# Variants of a minibinder against the cyclin-dependent kinases regulatory subunit

The target was the eukaryotic cyclin-dependent kinases regulatory subunit.

Target sequence: MAANPAAGKDVNHKLEEYIEKIHYSDRYSDDDYEYRHVILPKQLLKMVPKQFFNDDDSGTLRLLAEPEWRGIGITQSLGWEHYEVHAPEPHVLLFRRPKDFVAPPQHTNRPKEAAPRRK

Starting minibinder sequence: SEERERAHARAALKNMKAKLRRDGRAVIRISSESERSYRVVRRLRALLRAEGFNFEVRVEGDKIVVILRRPRSR

This is the structural model for those sequences.
């Protein structure tokens, strides 16, 4: 949904299709951070606005702020930061979050015993 | 896919080689669902040895867990 809203409806439909194909890797961690990779389908990368790319002809994205990477369709919880460019594979975005991150309360009123977990 | 798992493992190693502090510890989790996952893990182990990391591999549920420590170098 970073595309121009005046663009044709076929572009928005294809964009939504590609967003569904975004891959979110397993996490890894060190003592300070959790890390995750977000892997864009290459078709989605072609639709990313040009201003999100580095000016150095590398074909890589610059570091994106949270509204920017949410705007290209990446969905993940609060606290994740696009913190490094992965130049060998520009469609792979590197995210990290501090291990001591505490999200603001979202929704807390569901009783545990009244809603048995499904696996 | 194996390609996605290889991309994950390669990027995780590059990142930990660049960023992990001396004596720092990292934990990488890889799905153990297929023979492809075990090939990815075997390649990761070879790379960790080549880079001089200390590491341990264990299985936890449906994940292969690689625990590594930054080599001591001066």
């Amino acid at each position: 949904m970073a595309a121009n809203p005046a663009a044709g409806k076929d572009v928005n439909h294809k964009l939504e299709e590609y967003i569904e194909k975004i891959h979110y890797s397993d996490r890894y961690s060190d003592d300070d951070y959790e890390y995750r990779h977000v892997i864009l389908p290459k078709q989605l990368l072609k639709m990313v606005p040009k201003q999100f790319f580095n000016d150095d002809d590398s074909g890589t994205l610059r570091l994106l702020a949270e509204p920017e990477w949410r705007g290209i369709g990446i969905t993940q919880s609060l606290g994740w930061e696009h913190y490094e460019v992965h130049a060998p594979e520009p469609h792979v975005l590197l995210f990290r979050r501090p291990k001591d991150f505490v999200a603001p309360p979202q929704h807390t009123n569901r009783p545990k015993e009244a809603a048995p977990r499904r696996k | 896919s194996e390609e996605r798992e290889r991309a994950h493992a390669r990027a995780a190693l590059k990142n930990m080689k660049a960023k992990l502090r001396r004596d720092g510890r990292a934990v990488i989790r890889i799905s153990s669902e297929s023979e492809r996952s075990y090939r990815v893990v075997r390649r990761l182990r070879a790379l960790l040895r080549a880079e001089g990391f200390n590491f341990e591999v264990r299985v936890e549920g449906d994940k292969i867990v690689v625990i590594l420590r930054r080599p001591r170098s001066r």

All structures and binding effects described here were predicted by computation, and none was measured experimentally.

## The first helix

The first mutant, Met16Gln, was a poorer predicted binder than the starting design, which remained the current lead. It put a polar amide in place of a hydrophobic side chain in the binder's first helix. Neither sequence could be placed reliably on the target, so no contact explained the difference.

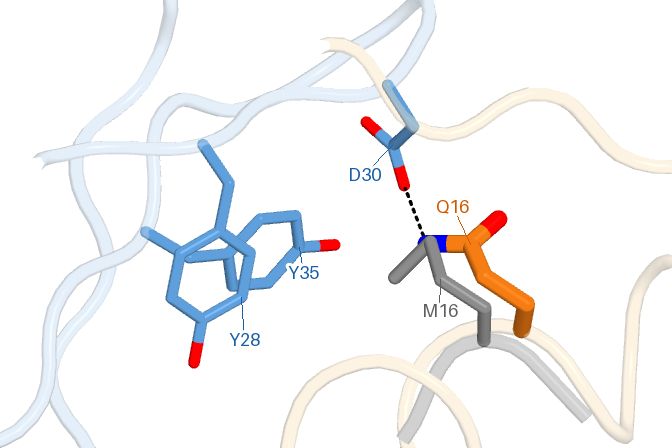
Met16Gln near target Tyr28, Asp30 and Tyr35, with the old side chain in gray, the new one in orange and target residues in blue. The close-ups each come from a single predicted structure, whose polar contacts are dashed; the description keeps to bonds found in a majority of the models.

Combining His8Tyr, Ala11Tyr and Asp23Gln left predicted binding essentially unchanged. The helix gained two phenolic rings and lost a negative charge, but its position on the target stayed uncertain.

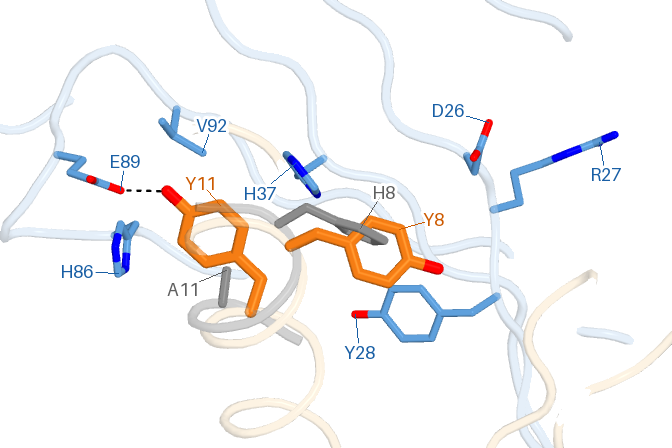
His8Tyr and Ala11Tyr with target Asp26, Tyr28, His37, His86 and Glu89.

A mutant carrying Arg4Glu, His8Glu and Ala11Arg was a poorer predicted binder than the current lead. The early turns of the helix became more acidic, and again no dependable binding mode emerged from which to separate the three effects.

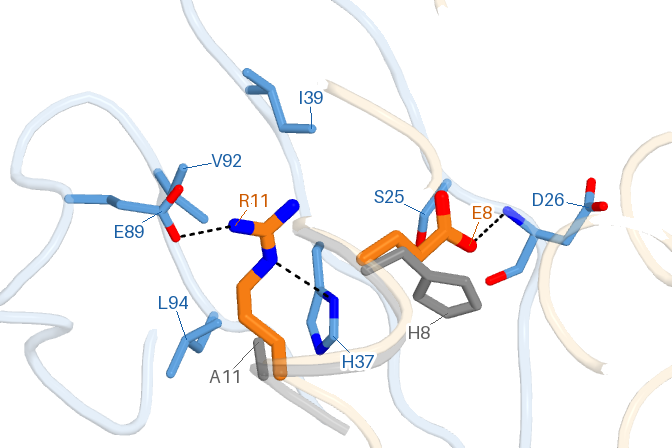
Ala11Arg and His8Glu with target Ser25, Asp26, His37, Glu89 and Val92.

Ala11Arg alone gave a far better predicted binder and became the current lead. The previously ill-defined complex now had a clear arrangement, in which Arg11 lay against His37 and Val92 on the target's strands and formed a salt bridge with target Glu89. The long side chain probably anchored the helix by reaching surface that alanine could not. By comparison, Arg4Glu, His8Glu or both had cancelled this benefit in the preceding mutant. Binder His8 sat beside target Asp26, where a glutamate might be repelled.

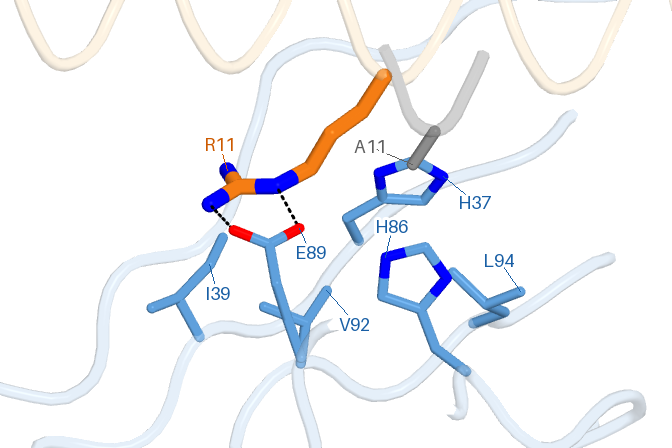
Ala11Arg among target His37, Ile39, His86, Glu89, Val92 and Leu94.

## The first strand and the helix face

Arg29Lys, in the binder's first strand, produced a far poorer predicted binder. The backbone of Arg29 had been hydrogen-bonded to that of target Arg27, whereas the mutant had no reliable placement. Lysine retains both the charge and the backbone groups, so this contact did not explain the loss.

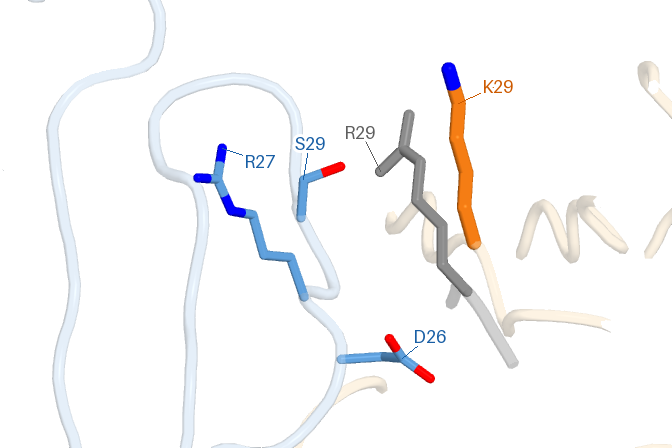
Arg29Lys, overlaid on the earlier design's pose, with target Asp26, Arg27 and Ser29.

With His8Phe, Met16Trp and Arg25Glu, the design was a much poorer predicted binder and lost its defined orientation. In the current lead, His8 rested against target Ser25 and Asp26, Met16 lay against Tyr28 and Tyr35, and Arg25 grazed Ser29, Asp30 and Asp31. The larger rings may have fitted badly, or the glutamate may have been repelled by the acidic loop, but no replacement was tested alone.

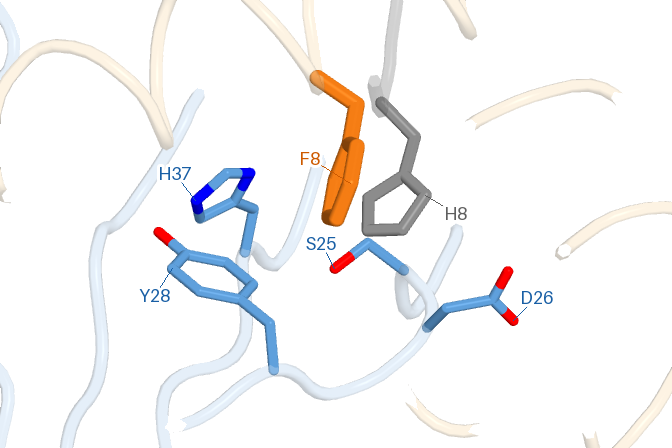
His8Phe with target Ser25, Asp26, Tyr28 and His37.

The strand replacements Ala26Met, Ile28Val and Arg29Ala together made a far poorer predicted binder. Previously, Ala26 had lightly brushed target Ser29 and Asp30, Ile28 had leaned on target Tyr28, and Arg29 had paired with the target backbone. The mutant could not be positioned with confidence. Crowding at position 26 and reduced coverage of the tyrosine were both possible causes.

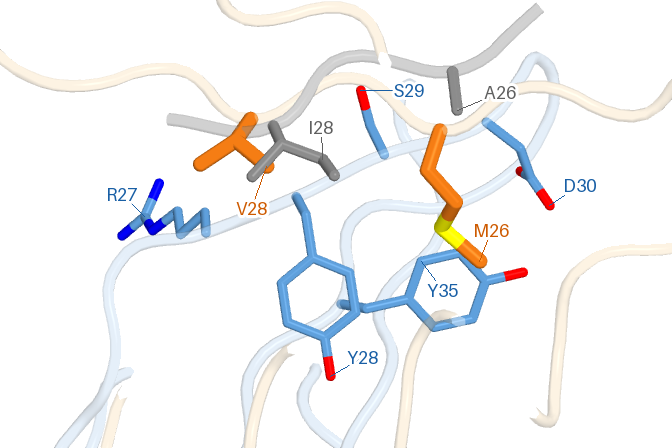
Ala26Met and Ile28Val with target Arg27, Tyr28, Ser29, Asp30 and Tyr35.

Introducing Arg4Thr, Arg11Tyr and Ala12Ile yielded a much poorer predicted binder. Thr4 still touched target His23 but lacked the hydrogen bond that arginine had made to it. Tyr11 covered target His37, His86, Val92 and Leu94, with a hydrogen bond to Glu89 in place of the salt bridge, while Ile12, like alanine, met target Tyr28. The binder shifted, bringing Lys14 to target Glu84 and His86 but separating His8 from Asp26 and Met16 from Tyr28 and Tyr35. Broader contact at position 11 was therefore not enough in this combination.

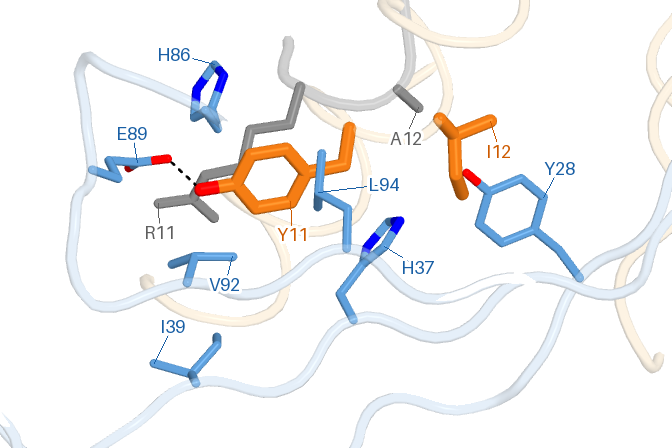
Arg11Tyr and Ala12Ile with target Tyr28, His37, His86, Glu89, Val92 and Leu94.

The mutant with Met16Val, Arg29Val and Ile30Arg was a far poorer predicted binder, with no trustworthy geometry. Valine may have been too short to reach the target tyrosines that Met16 had contacted, and it is also less suited to a helix. However, the mutant also altered the backbone-paired position 29 and put a charge in place of Ile30, which had only skimmed target Asp26, so the cause remained open.

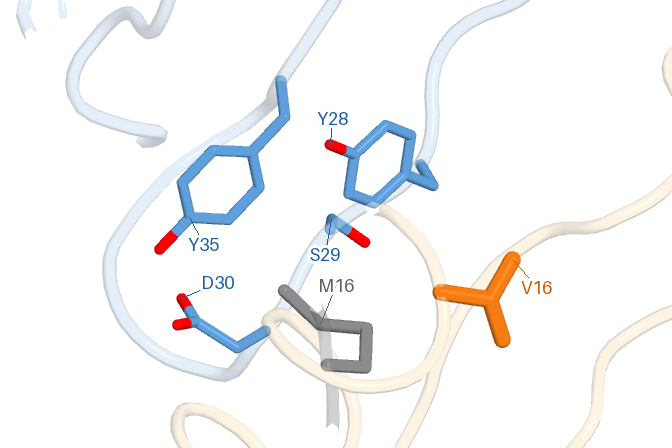
Met16Val, overlaid on the earlier design's pose, with target Tyr28, Ser29, Asp30 and Tyr35.

Arg11Ala, Arg25Ser and Ala26Ser jointly gave a much poorer predicted binder. Ala11 touched target His37 and Leu94 but lost Val92 and the salt bridge with Glu89, and neither serine kept the faint contacts around target Ser29 and Asp30. The binder moved, drawing Asn15 and Met16 away from target Tyr28. Given the earlier effect of Ala11Arg alone, its reversal was a likely contributor.

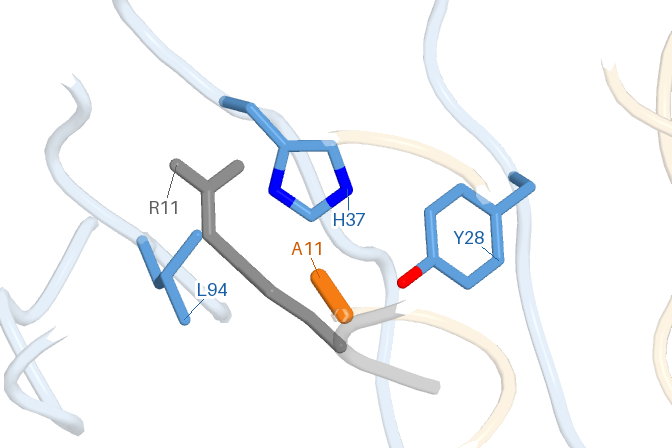
Arg11Ala with target Tyr28, His37 and Leu94, the old binder superimposed on the new pose.

## The second helix

Ser37Asn resulted in a better predicted binder and joined Arg11 in the current lead. Neither serine nor asparagine at this site in the second helix contacted the target consistently. Elsewhere, binder Lys63 came against target Asp26, while the backbone hydrogen bonds from binder Arg29 to target Arg27 and from binder Ser31 to Asp26 disappeared. These changes offered no clear explanation for the gain.

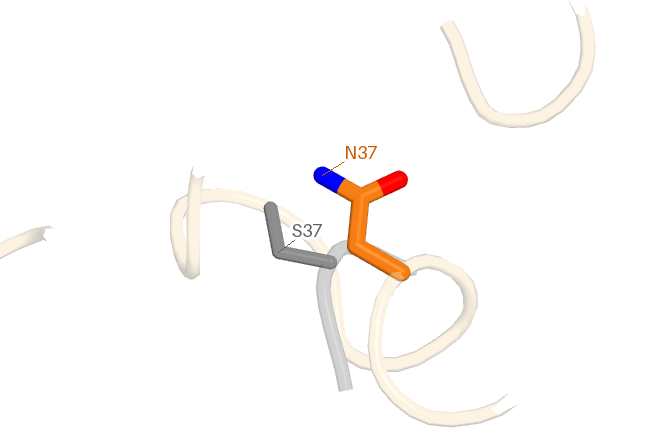
Ser37Asn, with no target residue near enough to be shown.

## The helix against the target's strands

Ala7Leu, Arg11Leu and Ala12Ile together made a better predicted binder, and all three were carried forward into the current lead. Ala7 had made no lasting contact, whereas Leu7 reached target Ile39 and Val92. Leu11 gave up Val92 and the salt bridge with Glu89, kept His37 and added His86 and Leu94. Ile12 presented a larger side chain than alanine to target Tyr28.

The binder also repositioned. Its His8 met target His37, its Lys14 engaged Glu84 and His86, and its Glu5 moved away from the similarly charged Asp26. Matching aliphatic side chains to the nonpolar patch on the target's strands plausibly outweighed the lost salt bridge, although no single replacement could be credited. Ala12Ile had also appeared in a much poorer predicted binder, so it did not ensure a gain.

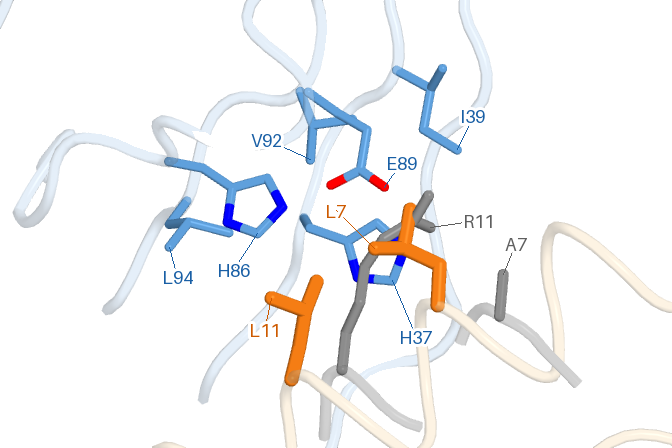
Arg11Leu and Ala7Leu with target His37, Ile39, His86, Glu89, Val92 and Leu94.

The Lys14Ala mutant was about as good a predicted binder as the current lead and was not adopted. Alanine lost the salt bridge with target Glu84 and the hydrogen bond to His86, and binder Asn15 also lost its hydrogen bond to target Tyr83. These polar interactions apparently added little overall, perhaps because water can satisfy the same groups.

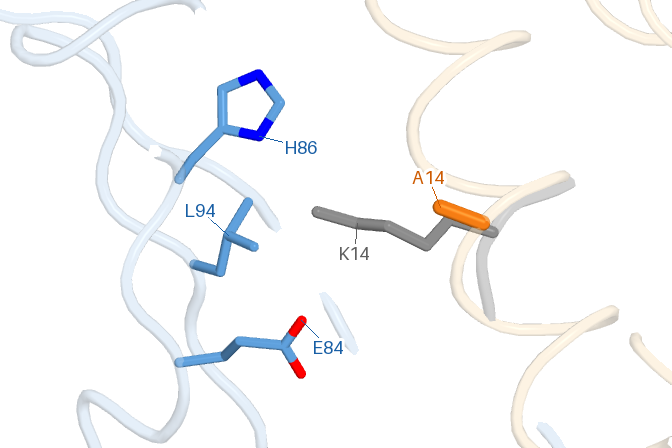
Lys14Ala with target Glu84, His86 and Leu94.

## Around target Asp26 and Tyr28

Ser34Lys, in a binder loop, made no appreciable difference to predicted binding, and serine was kept. Both residues made only glancing contact with target Asp26. The added positive charge formed no salt bridge, possibly because a flexible lysine on a loop was not held close enough to the carboxylate.

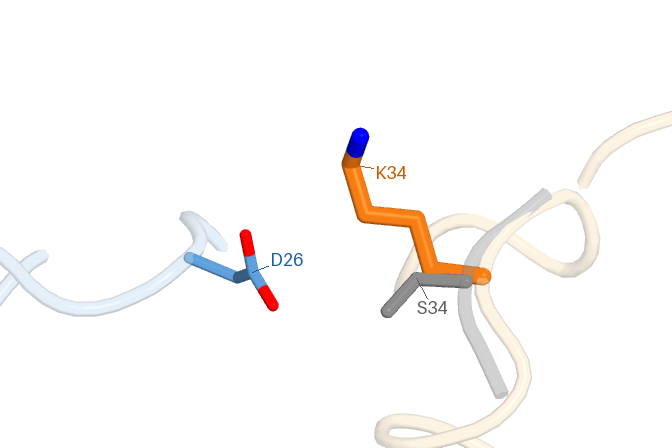
Ser34Lys near target Asp26.

Ile28Leu gave a comparable predicted binder and was not retained. Leucine rested on target Tyr28 as isoleucine had, suggesting that this strand position tolerated different branching when size and hydrophobicity were preserved.

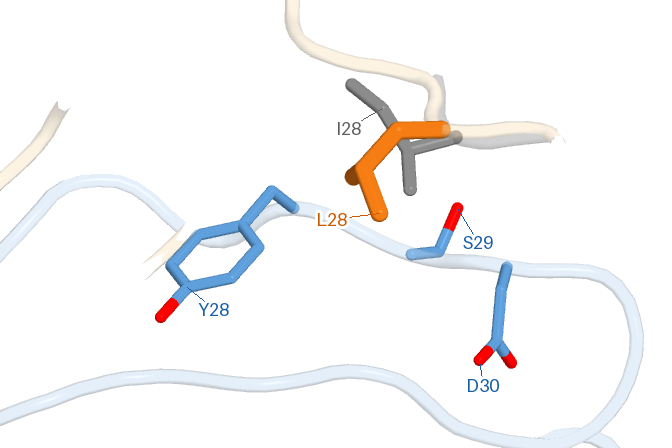
Ile28Leu with target Tyr28, Ser29 and Asp30.

Ile30Val turned the current lead into a far poorer predicted binder. Ile30, which by this stage lay against target Tyr28, gave way to a valine that contacted Asp26 in a displaced complex. Binder Arg29 lost its backbone hydrogen bond with target Ser29, and binder Lys19 left Asp30 and Asp32 for Tyr83 and Glu84. Isoleucine's one additional carbon may have helped hold the strand against the tyrosine, and thereby aligned the neighboring polar contacts.

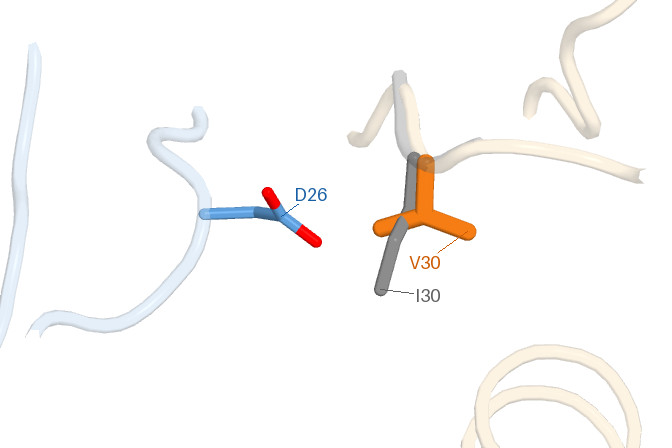
Ile30Val near target Asp26, the old binder superimposed on the new pose.

## Along the first helix

After Leu13Phe, the design was neither a better nor a poorer predicted binder, and leucine stayed. Neither side chain engaged the target persistently, consistent with the larger ring adding nothing to the interface.

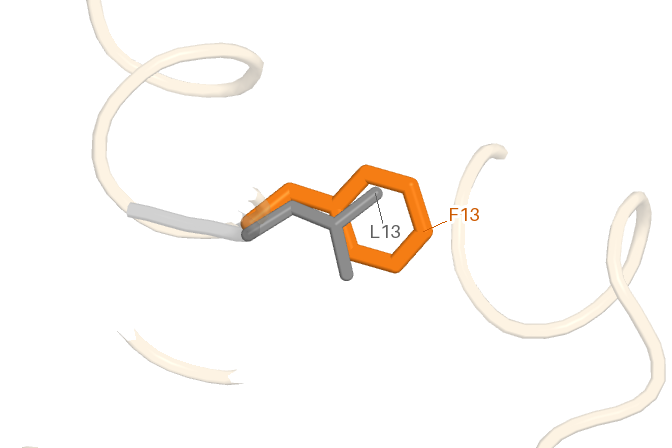
Leu13Phe, with no target residue within drawing distance.

Arg4Tyr produced a poorer predicted binder. Tyrosine stayed against target His23 but did not reproduce arginine's hydrogen bond, and binder Asn37 lost the contact it had acquired with target Asp26. Threonine had lacked the same hydrogen bond, and glutamate had also occurred in an unfavorable combination. Those mutants carried other replacements, but all were consistent with a preference for arginine's long, hydrogen-donating side chain here.

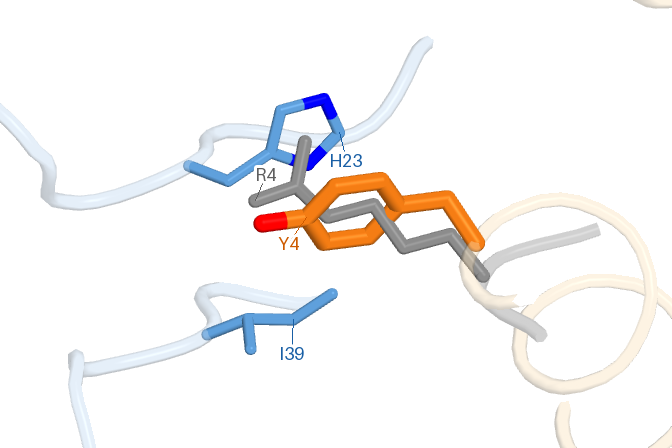
Arg4Tyr with target His23 and Ile39.

The His8Gln mutant roughly matched the current lead as a predicted binder and was not carried forward. Glutamine preserved histidine's contacts with target Tyr28 and His37 and added hydrogen bonds to His37 and the backbone of Asp26. The cost of desolvating and ordering the flexible amide may have offset these bonds.

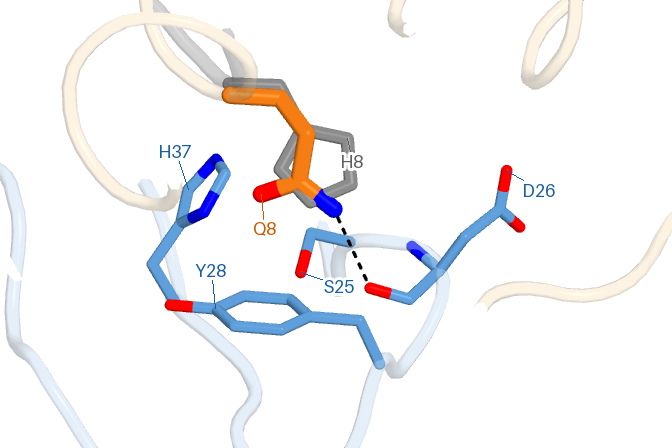
His8Gln with target Ser25, Asp26, Tyr28 and His37.

## The interface as a whole

The best design overall carried Ala7Leu, Ala11Leu, Ala12Ile and Ser37Asn relative to the start. It was a far better predicted binder than the starting design, and its interface was modelled with confidence.

Final sequence: SEERERLHARLILKNMKAKLRRDGRAVIRISSESERNYRVVRRLRALLRAEGFNFEVRVEGDKIVVILRRPRSR

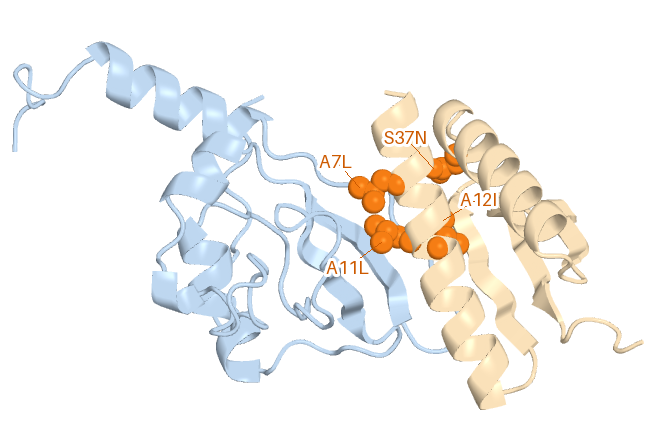
The final complex, with the target in pale blue, the binder in pale orange and side chains that differ from the start as orange spheres.

The predictions favored a binder that covered two neighboring surfaces with hydrophobic side chains. On the target's strands, binder Leu7 met Ile39 and Val92, while Leu11 met His37, Leu94 and the nearby His86. Position 11 favored more reach than alanine offered, supplied either by arginine or by leucine in combination with Leu7 and Ile12. Around target Tyr28, the binder gathered His8, Ile12, Asn15, Ile28 and Ile30. Position 28 accepted leucine and position 8 accepted glutamine, but position 30 strongly preferred isoleucine to valine.

At the polar margins, the predictions favored Arg4 for its hydrogen bond to target His23, and Arg29, which paired with the backbone of target Ser29 and formed a salt bridge with Asp31. Asparagine was preferred to serine at binder position 37, for unclear reasons. Binder Arg10, Lys19 and Arg36 complemented acidic target residues, although none was tested and the similar pairing of Lys14 proved dispensable.

The changes to avoid, according to the predictions, were shortening Ile30, replacing Arg4 or Arg29, and making the start of the first helix more acidic. Every mutant that replaced Met16 was also a poorer predicted binder, though only glutamine was tested alone. Extra hydrogen bonds, a loosely placed charge or added bulk away from the target brought no predicted advantage by themselves.